Q: What chemical problem does this site pose?

A: The target, a polyketide cyclase / dehydrase and lipid transport protein from Pseudonocardia, presents hydrophobic side chains on loops, strands and a helix, with arginines nearby. A binder has to cover that oily surface while accommodating the charges and backbone groups around it. All structures and binding effects here are computed, not measured, and may be mistaken.

Q: The target sequence is: MPTVRTEIDVDAPPEIVWQLITAPDGRDWDPFFARIAGTLEPGERLDVALCATYGGMRFRPRVDVADAPHELVWTGRFLIPGLVDGRHGFRLTRRAGGGTHLEHREEFRGLLVPLAGRVVRDAGAGFAAFNSALKARAEHPDTAPATA

The starting design, a 94-residue minibinder, is: MTVEEARKKLGKELSAEEKAELVLDLVLEIVKAAKEGNEEKVDEYVEILRELRGKPEKDSPYQLDGMGEMMAMLENLSEEEKEELIKDVAKALK

Modelled complex:
């Protein structure tokens, strides 16, 4: 089962990191997601778009978990369900001293999973870029996230 | 492979390997039709793919927008890579 799993420590509280991850606008800092919009409730569909650098894919994943400020999980699909399904997750754990440990992951399932291996490799760089940009934005509040 | 040819194959009893090949061929035709802007062909091939799956998901529209990297990888498969993928898909279908 192919998996992309990245981690990063952020010197900001989980509440701030969560607000940046889930903001419906003001996402200029994000090199990976151009948009994440919709109601963050289990069972709801979101409107998510990747930046053009990562293909500009637009999809409507279904929320599996929305436990602010700790965990957001959604499932998206390539083409039809069961070919390649991607379960995308953000998990925020409060560190001693008030910072955040972010786990950012995606697990792939389905009939065409062998094909997903190439997509998985490319997504890892995207997740790393996302994580680094999020860290920089969260740690520099003087440039104020648009939604704070 | 035409929509009519795919439907003929769908009407037969297929081995796991034959089913895997049909799934991959359908996905490749969908990508080709999508790049040509031929929405009617995309719909027809997707319908066949759903029938092959045997249990279509309720309210699961297909999504092709912004899938350029996946589509490019599919178009650039060598014959050897395609055969390896067919074996892996067939294994998953068993």
């Amino acid at each position: 089962m192919p998996t992309v799993r990245t981690e990063i420590d952020v010197d900001a509280p989980p509440e701030i990191v969560w607000q940046l991850i889930t903001a419906p606008d003001g996402r200029d800092w994000d090199p990976f997601f151009a948009r994440i919009a919709g109601t963050l409730e289990p069972g709801e569909r979101l409107d998510v778009a990747l930046c053009a650098t990562y293909g500009g894919m637009r999809f409507r994943p279904r929320v599996d978990v929305a436990d602010a400020p700790h965990e957001l999980v959604w499932t998206g699909r390539f083409l039809i369900p069961g070919l390649v399904d991607g379960r995308h997750g953000f998990r925020l754990t409060r560190r001693a001293g008030g910072g955040t440990h972010l786990e950012h992951r995606e697990e792939f399932r389905g009939l065409l999973v062998p094909l997903a291996g190439r997509v998985v490799r490319d997504a890892g760089a995207g997740f790393a870029a996302f994580n680094s940009a999020l860290k920089a934005r969260a740690e520099h509040p003087d440039t104020a996230p648009a939604t704070a | 492979m035409t929509v009519e040819e795919a439907r003929k194959k769908l009407g037969k009893e297929l081995s796991a390997e034959e089913k895997a090949e049909l799934v991959l061929d359908l996905v490749l035709e969908i990508v080709k039709a999508a790049k040509e802007g031929n929405e009617e062909k995309v719909d027809e091939y997707v319908e066949i793919l759903r029938e092959l799956r045997g249990k279509p998901e309720k309210d699961s529209p297909y999504q092709l927008d912004g899938m350029g990297e996946m589509m490019a990888m599919l178009e650039n498969l060598s014959e050897e890579e395609k055969e390896e993928l067919i074996k892996d898909v067939a294994k998953a279908l068993k």

Each variant is compared with the best design so far, the parent sequence. What do the binder substitutions Q63S and A92G do?

A: Gln63, in a loop, makes a backbone-to-backbone hydrogen bond with the target's Leu79, and Ala92 in helix 5 grazes its Leu111. The variant is predicted to bind better and becomes the parent sequence. Ser63 keeps that bond and adds one to the target's Arg77 backbone, while binder Asp65 gains the target's Phe59 and Arg60 backbone. The loop may sit more snugly, though Gly92 could contribute.

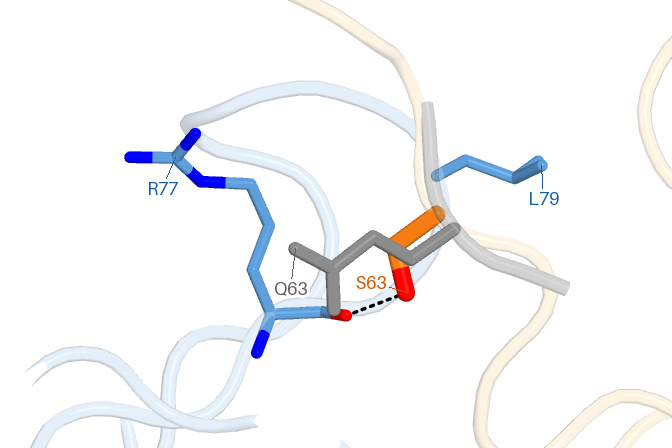
Q63S beside the target's Arg77 and Leu79, with the old binder laid onto the new pose; in close-ups the old side chain is gray, the new orange and target residues blue. Here and below, any dashes link polar atoms that lie close in one sampled model; the text counts only contacts that most of the models share.

Q: What about I30L, D65E and M70E?

A: Ile30 in helix 2 rests on the target's Leu79, Asp65 holds its Phe59 and Arg60, and Met70 in helix 4 covers its Phe78 and Leu115. Together the substitutions are predicted to be very harmful, so the parent sequence stays. No reliable complex emerges. Burying a glutamate among hydrophobic residues is a plausible cause, since it must shed water without gaining a partner.

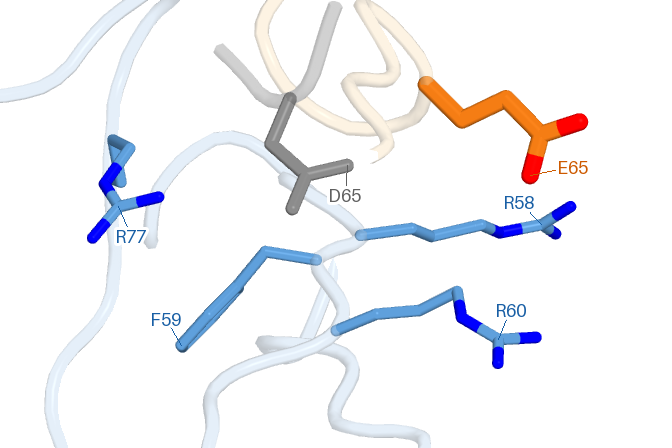
D65E, laid onto the parent's pose, near the target's Arg58, Phe59, Arg60 and Arg77.

Q: And L24N, L64F and V89T?

A: Leu24 in helix 2 and Leu64 in the loop brush the target's Leu112 and Leu79 respectively, while Val89 in helix 5 lies against its Leu111. This variant is predicted to bind far more weakly and is dropped. Its placement is uncertain. Polar asparagine and threonine may disrupt hydrophobic packing, or the phenylalanine may fit poorly.

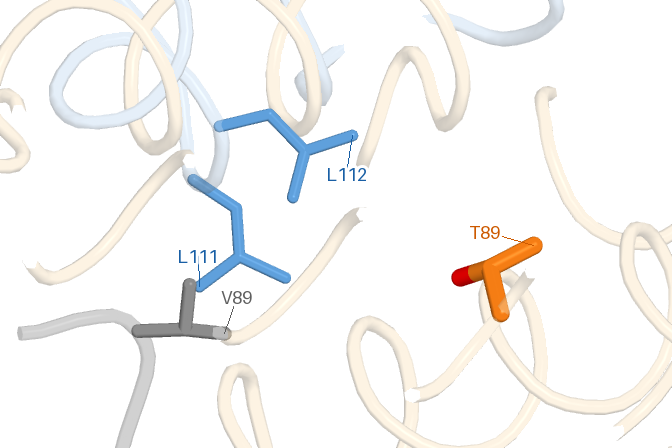
V89T, laid onto the parent's pose, beside the target's Leu111 and Leu112.

Q: How do V23L, R53L and Y62D fare?

A: Val23 in helix 2 touches the target's Leu111, Arg53 in helix 3 its Ile80, and the loop residue Tyr62 its Leu79. The set is predicted to weaken binding and is not kept. Leu23 shifts to the target's Leu83 and Leu112, the other two keep their partners, and binder Ser63 loses its bond to the target's Arg77. Aspartate is probably a poor replacement for an aromatic ring against leucine.

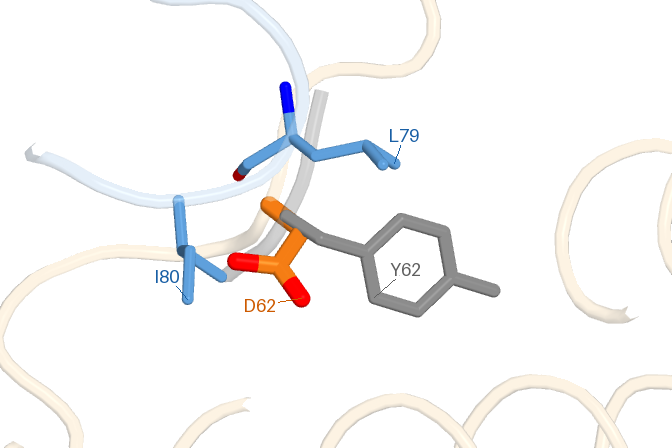
Y62D beside the target's Leu79 and Ile80.

Q: What does G92F do alone?

A: Gly92 makes only slight contact with the target's Leu111. Phenylalanine here is predicted to weaken binding greatly, and glycine stays. The model cannot place the binder with confidence. Since alanine and glycine both allow a complex, there is probably room only for something small.

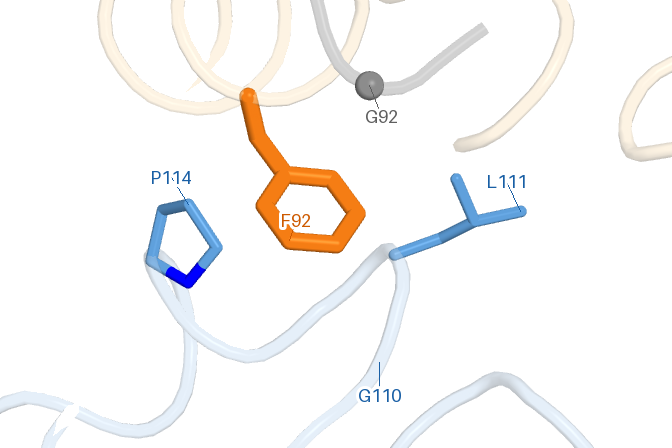
G92F near the target's Gly110, Leu111 and Pro114.

Q: And K55L alone?

A: Lys55, in the loop after helix 3, has no consistent target partner. The substitution is predicted to strengthen binding and joins the parent sequence. Leu55 settles against the target's Ile80, so the gain likely comes from replacing a flexible, charged side chain with one that buries more hydrophobic surface.

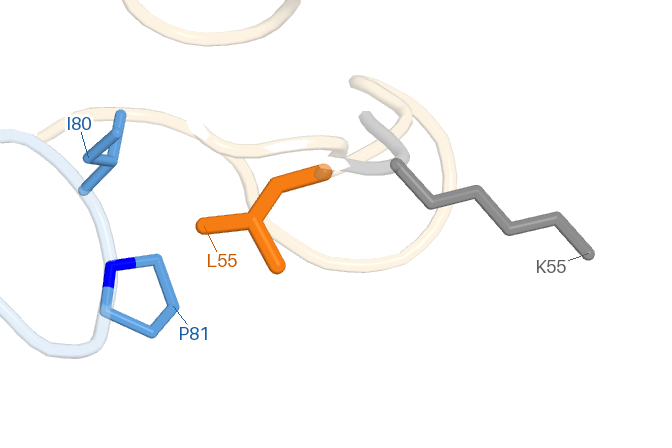
K55L beside the target's Ile80 and Pro81.

Q: What happens with L55P, G66D and L74V?

A: Leu55 covers the target's Ile80, Gly66 in the loop skims its Met57 and Phe78, and Leu74 in helix 4 meets its Leu115. The variant is predicted to bind much worse and is discarded. No dependable pose remains. Proline could distort the loop, aspartate could crowd a hydrophobic spot, and valine has less reach than leucine.

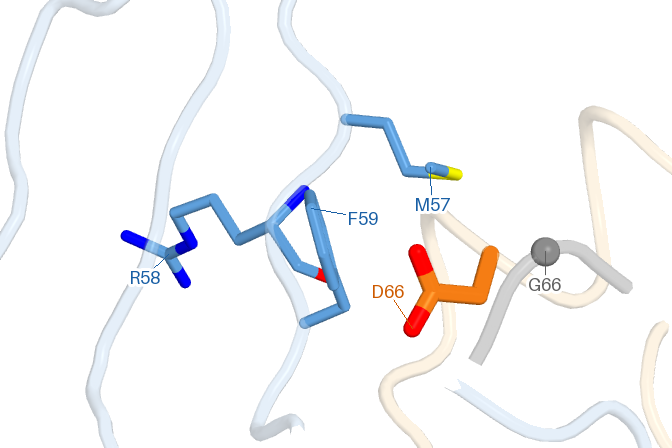
G66D, laid onto the parent's pose, near the target's Met57, Arg58 and Phe59.

Q: How about V23L with L93F?

A: Val23 and Leu93, the latter in helix 5, both contact the target's Leu111. The pair is predicted to be harmless but no improvement, so the parent sequence stands. Leu23 again moves to the target's Leu83 and Leu112, while Phe93 finds no stable partner. Gains and losses in packing may cancel.

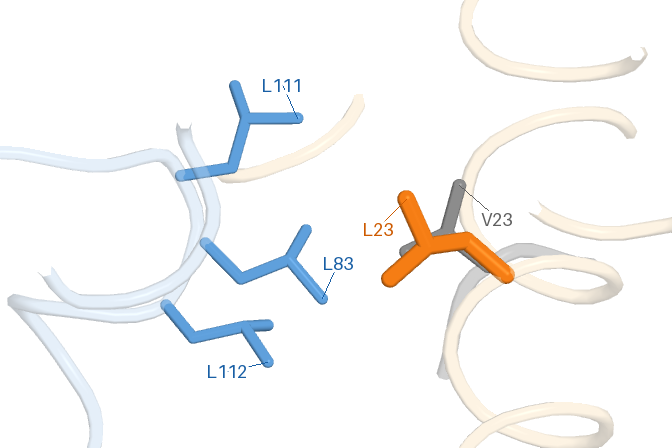
V23L among the target's Leu83, Leu111 and Leu112.

Q: What of R50K, L64F and E84K?

A: Arg50 in helix 3 leans on the target's Ile80, Leu64 grazes its Leu79, and Glu84 in helix 5 has no regular contact. This combination is predicted to bind more weakly and is set aside. Lys50 keeps its partner, while Phe64 and Lys84 have none. Binder Ser63 and Asp65 lose their hydrogen bonds to the target's Arg77 and Arg60, suggesting that the ring between them disturbs the loop.

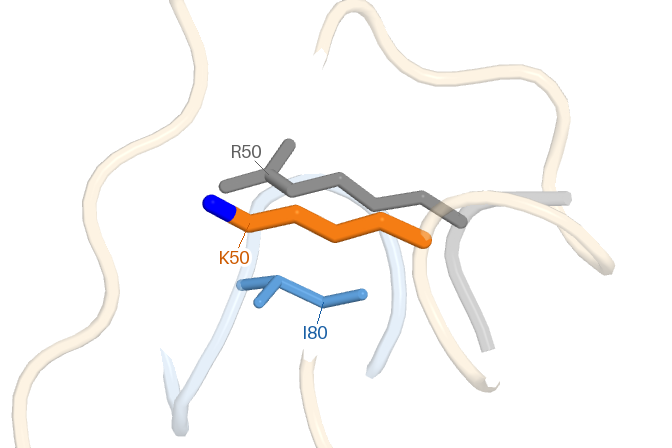
R50K beside the target's Ile80.

Q: And A16P, A34H and K35A?

A: All three positions lie in helix 2, without steady contact with the target. The substitutions are predicted to be helpful and are carried forward. The new residues make no lasting contact either, though binder Ser63 and Met67 now pack against the target's Leu79, and Met67 also against its Phe78. Any effect is presumably indirect, and the contacts do not reveal which substitution matters.

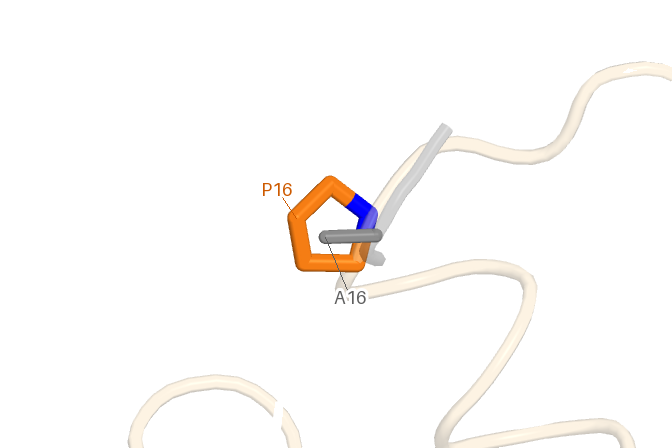
A16P, with no target residue close enough to draw.

Q: What comes of V23L, R50K and E75D?

A: Val23 contacts the target's Leu111 and Arg50 its Ile80, while Glu75 in helix 4 has no fixed partner. The variant is predicted to bind more tightly and becomes the parent sequence. Leu23 reaches the target's Leu83, Lys50 stays on its Ile80, and Asp75 remains free. Binder Val27 and Met70 gain the target's Leu112, and Leu49 its Leu79. Packing may improve overall, but V23L and R50K also appear in variants that do not advance, so neither earns the credit alone.

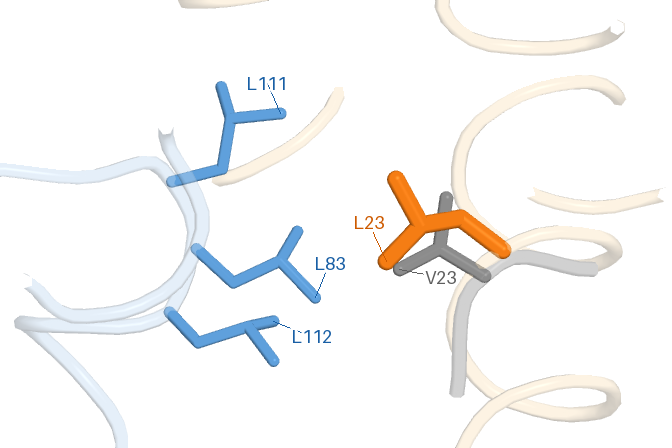
V23L near the target's Leu83, Leu111 and Leu112.

Q: What about M70F and L77V?

A: Met70 spans the target's Phe78, Leu112 and Leu115, and binder Leu77, in the loop after helix 4, also meets that Leu115. The pair is predicted to be harmful and is not adopted. Phe70 keeps the same partners, but Val77 hardly reaches the target, and binder Val31, Ser63 and Met67 lose packing on the target's Phe78 or Leu79. A rigid ring may hold its neighbours away where methionine can bend, and valine may be too short.

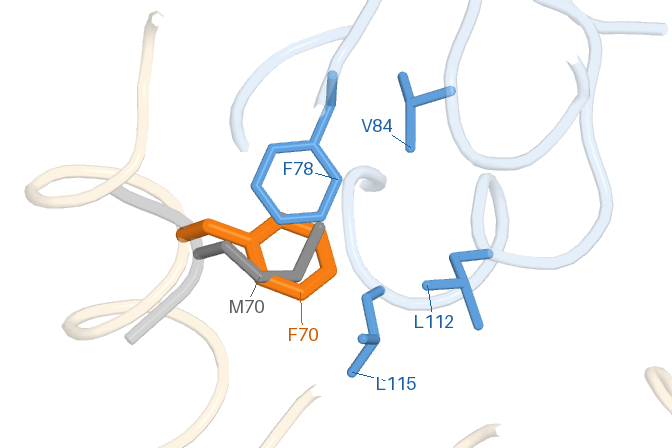
M70F among the target's Phe78, Val84, Leu112 and Leu115.

Q: How do G68D and E84K fare?

A: Neither Gly68 in helix 4 nor Glu84 engages the target consistently. Binding is predicted to be about the same, and the parent sequence is retained. The new residues also lack partners, which probably explains why their charges matter little.

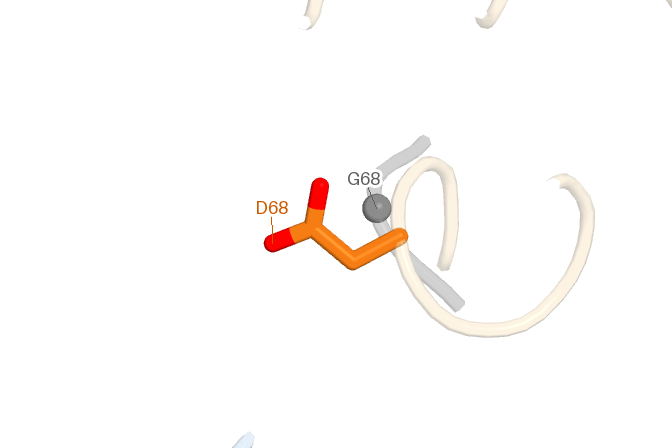
G68D, with no target residue near enough to show.

Q: And V46D, R53M and D65H?

A: Val46 in helix 3 lightly touches the target's Leu79 and Ile80, Arg53 lies along its Ile80 and Leu111, and Asp65 holds its Phe59 and Arg60. The set is predicted to be severely harmful and is dropped. No trustworthy complex forms. Asp46 would put charge beside an oily loop, and His65 removes a negative charge near target arginines; either could be responsible, as could Met53.

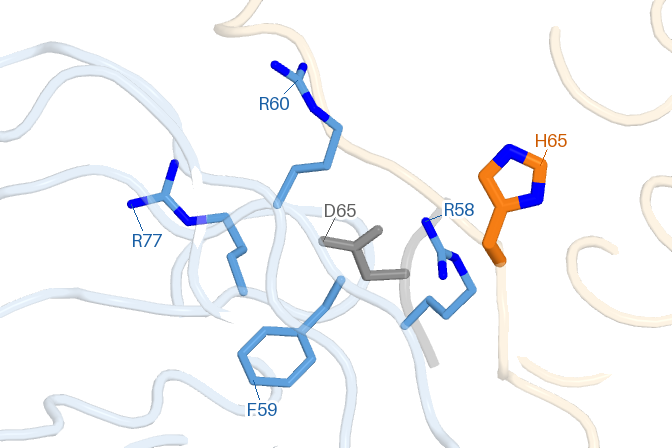
D65H, laid onto the parent's pose, near the target's Arg58, Phe59, Arg60 and Arg77.

Q: What do L49F and M73F do?

A: Leu49 in helix 3 sits against the target's Leu79 and Ile80, and Met73 in helix 4 against its Leu115 and Ala116. The variant is predicted to bind far worse, leaving the parent sequence in place. Its pose is unresolved. Both positions stay hydrophobic, so the trouble is more likely size or shape.

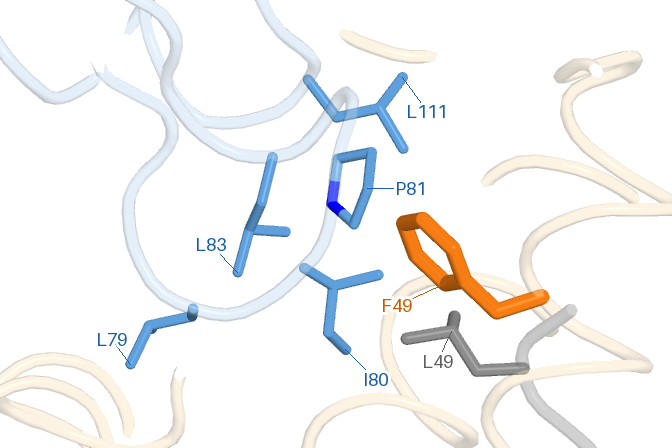
L49F near the target's Leu79, Ile80, Pro81, Leu83 and Leu111.

Q: What about E84K by itself?

A: Glu84 still has no steady target partner. Reversing its charge is predicted to be harmless, with no gain, so it is not kept. Lys84 is equally unengaged, although binder Leu49 loses the target's Leu79. This suggests that the earlier loss with R50K and L64F owes little to E84K.

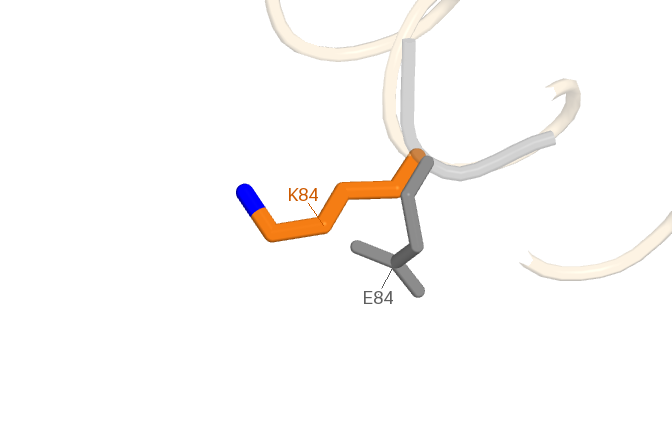
E84K, with no target residue within drawing range.

Q: And E47K, S63W and K94Q?

A: Glu47 in helix 3 and the terminal Lys94 lack regular contacts. Ser63 hydrogen-bonds to the backbones of the target's Arg77 and Leu79 and packs against the latter. The substitutions are predicted to strengthen binding and enter the parent sequence. Trp63 retains the Leu79 backbone bond and spreads over the target's Arg45, Arg62, Gly76 and Arg77, while binder Asp65 gains a salt bridge to that Arg45. Tryptophan's broad ring suits arginine side chains and is the likeliest contributor, though Lys47 and Gln94 could act indirectly.

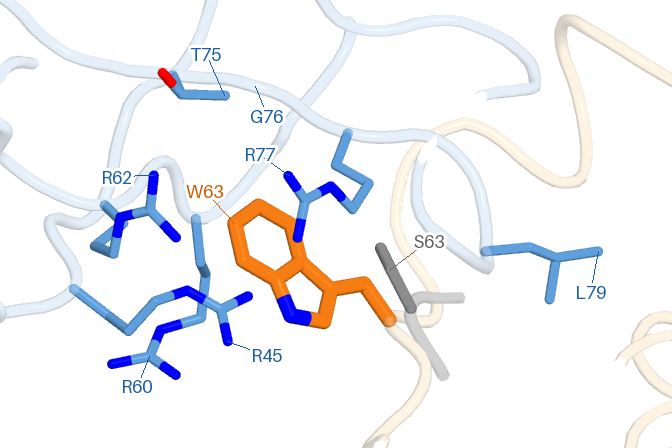
S63W among the target's Arg45, Arg60, Arg62, Thr75, Gly76, Arg77 and Leu79.

Q: What happens with L49F, L77V and L85F?

A: Leu49 contacts the target's Leu79 and Ile80, while binder Leu77 and Leu85, the latter in helix 5, both touch its Leu115. This variant is predicted to bind much more weakly and is discarded. The binder has no convincing placement. Both variants containing Phe49 fare this way, hinting at crowding there, but neither isolates it.

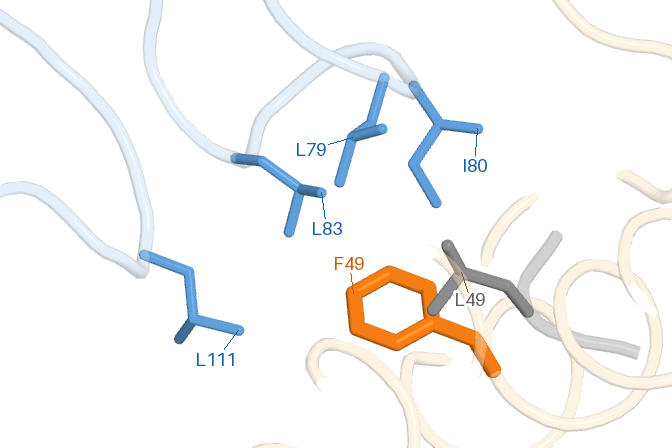
L49F beside the target's Leu79, Ile80, Leu83 and Leu111.

Q: Which design is best overall?

A: The variant that adds E47K, S63W and K94Q, which is predicted to bind far better than the start, with a confidently modelled interface. It also inherits A16P, V23L, A34H, K35A, R50K, K55L, E75D and A92G.

Its sequence is: MTVEEARKKLGKELSPEEKAELLLDLVLEIVKAHAEGNEEKVDEYVKILKELRGLPEKDSPYWLDGMGEMMAMLDNLSEEEKEELIKDVAKGLQ

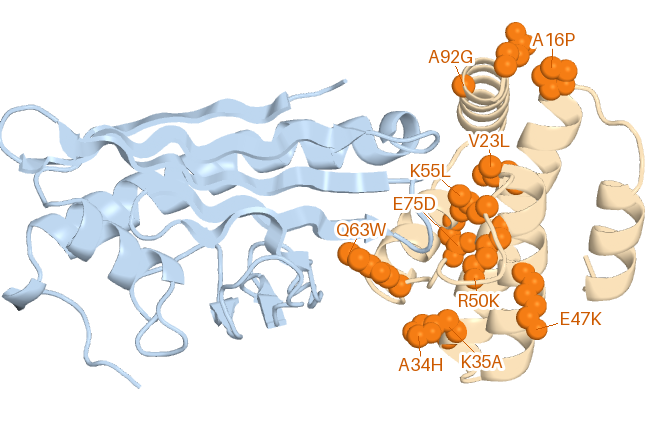
The final complex, with the target pale blue, the binder pale orange and side chains that differ from the start as orange spheres.

Q: What does this target want from a binder?

A: The predictions favor closely fitted hydrophobic cover. The target's Phe78, Leu79 and Ile80 are covered by binder Val27, Ile30, Val31, Val46, Leu49, Leu55, Tyr62 and Met67, with the hydrocarbon stem of Arg53. Its Leu115 is surrounded by binder Met70, Met73, Leu74, Leu77 and Leu85, while Leu23 and Leu93 meet the target's Leu83 and Leu111 respectively.

At the arginine-rich edge, they favor a binder loop that hydrogen-bonds to the target's backbone, with a broad aromatic at position 63 and aspartate at 65.

The clearest lessons, from single substitutions, are that binder position 55 prefers leucine to lysine, 92 should stay small, and 84 tolerates either charge. More tentatively, since these come from combinations, the predictions disfavor acidic residues at binder positions 46, 62, 66 and 70, valine in place of leucine at 74 or 77, and phenylalanine at 49, 64, 70, 73 or 85.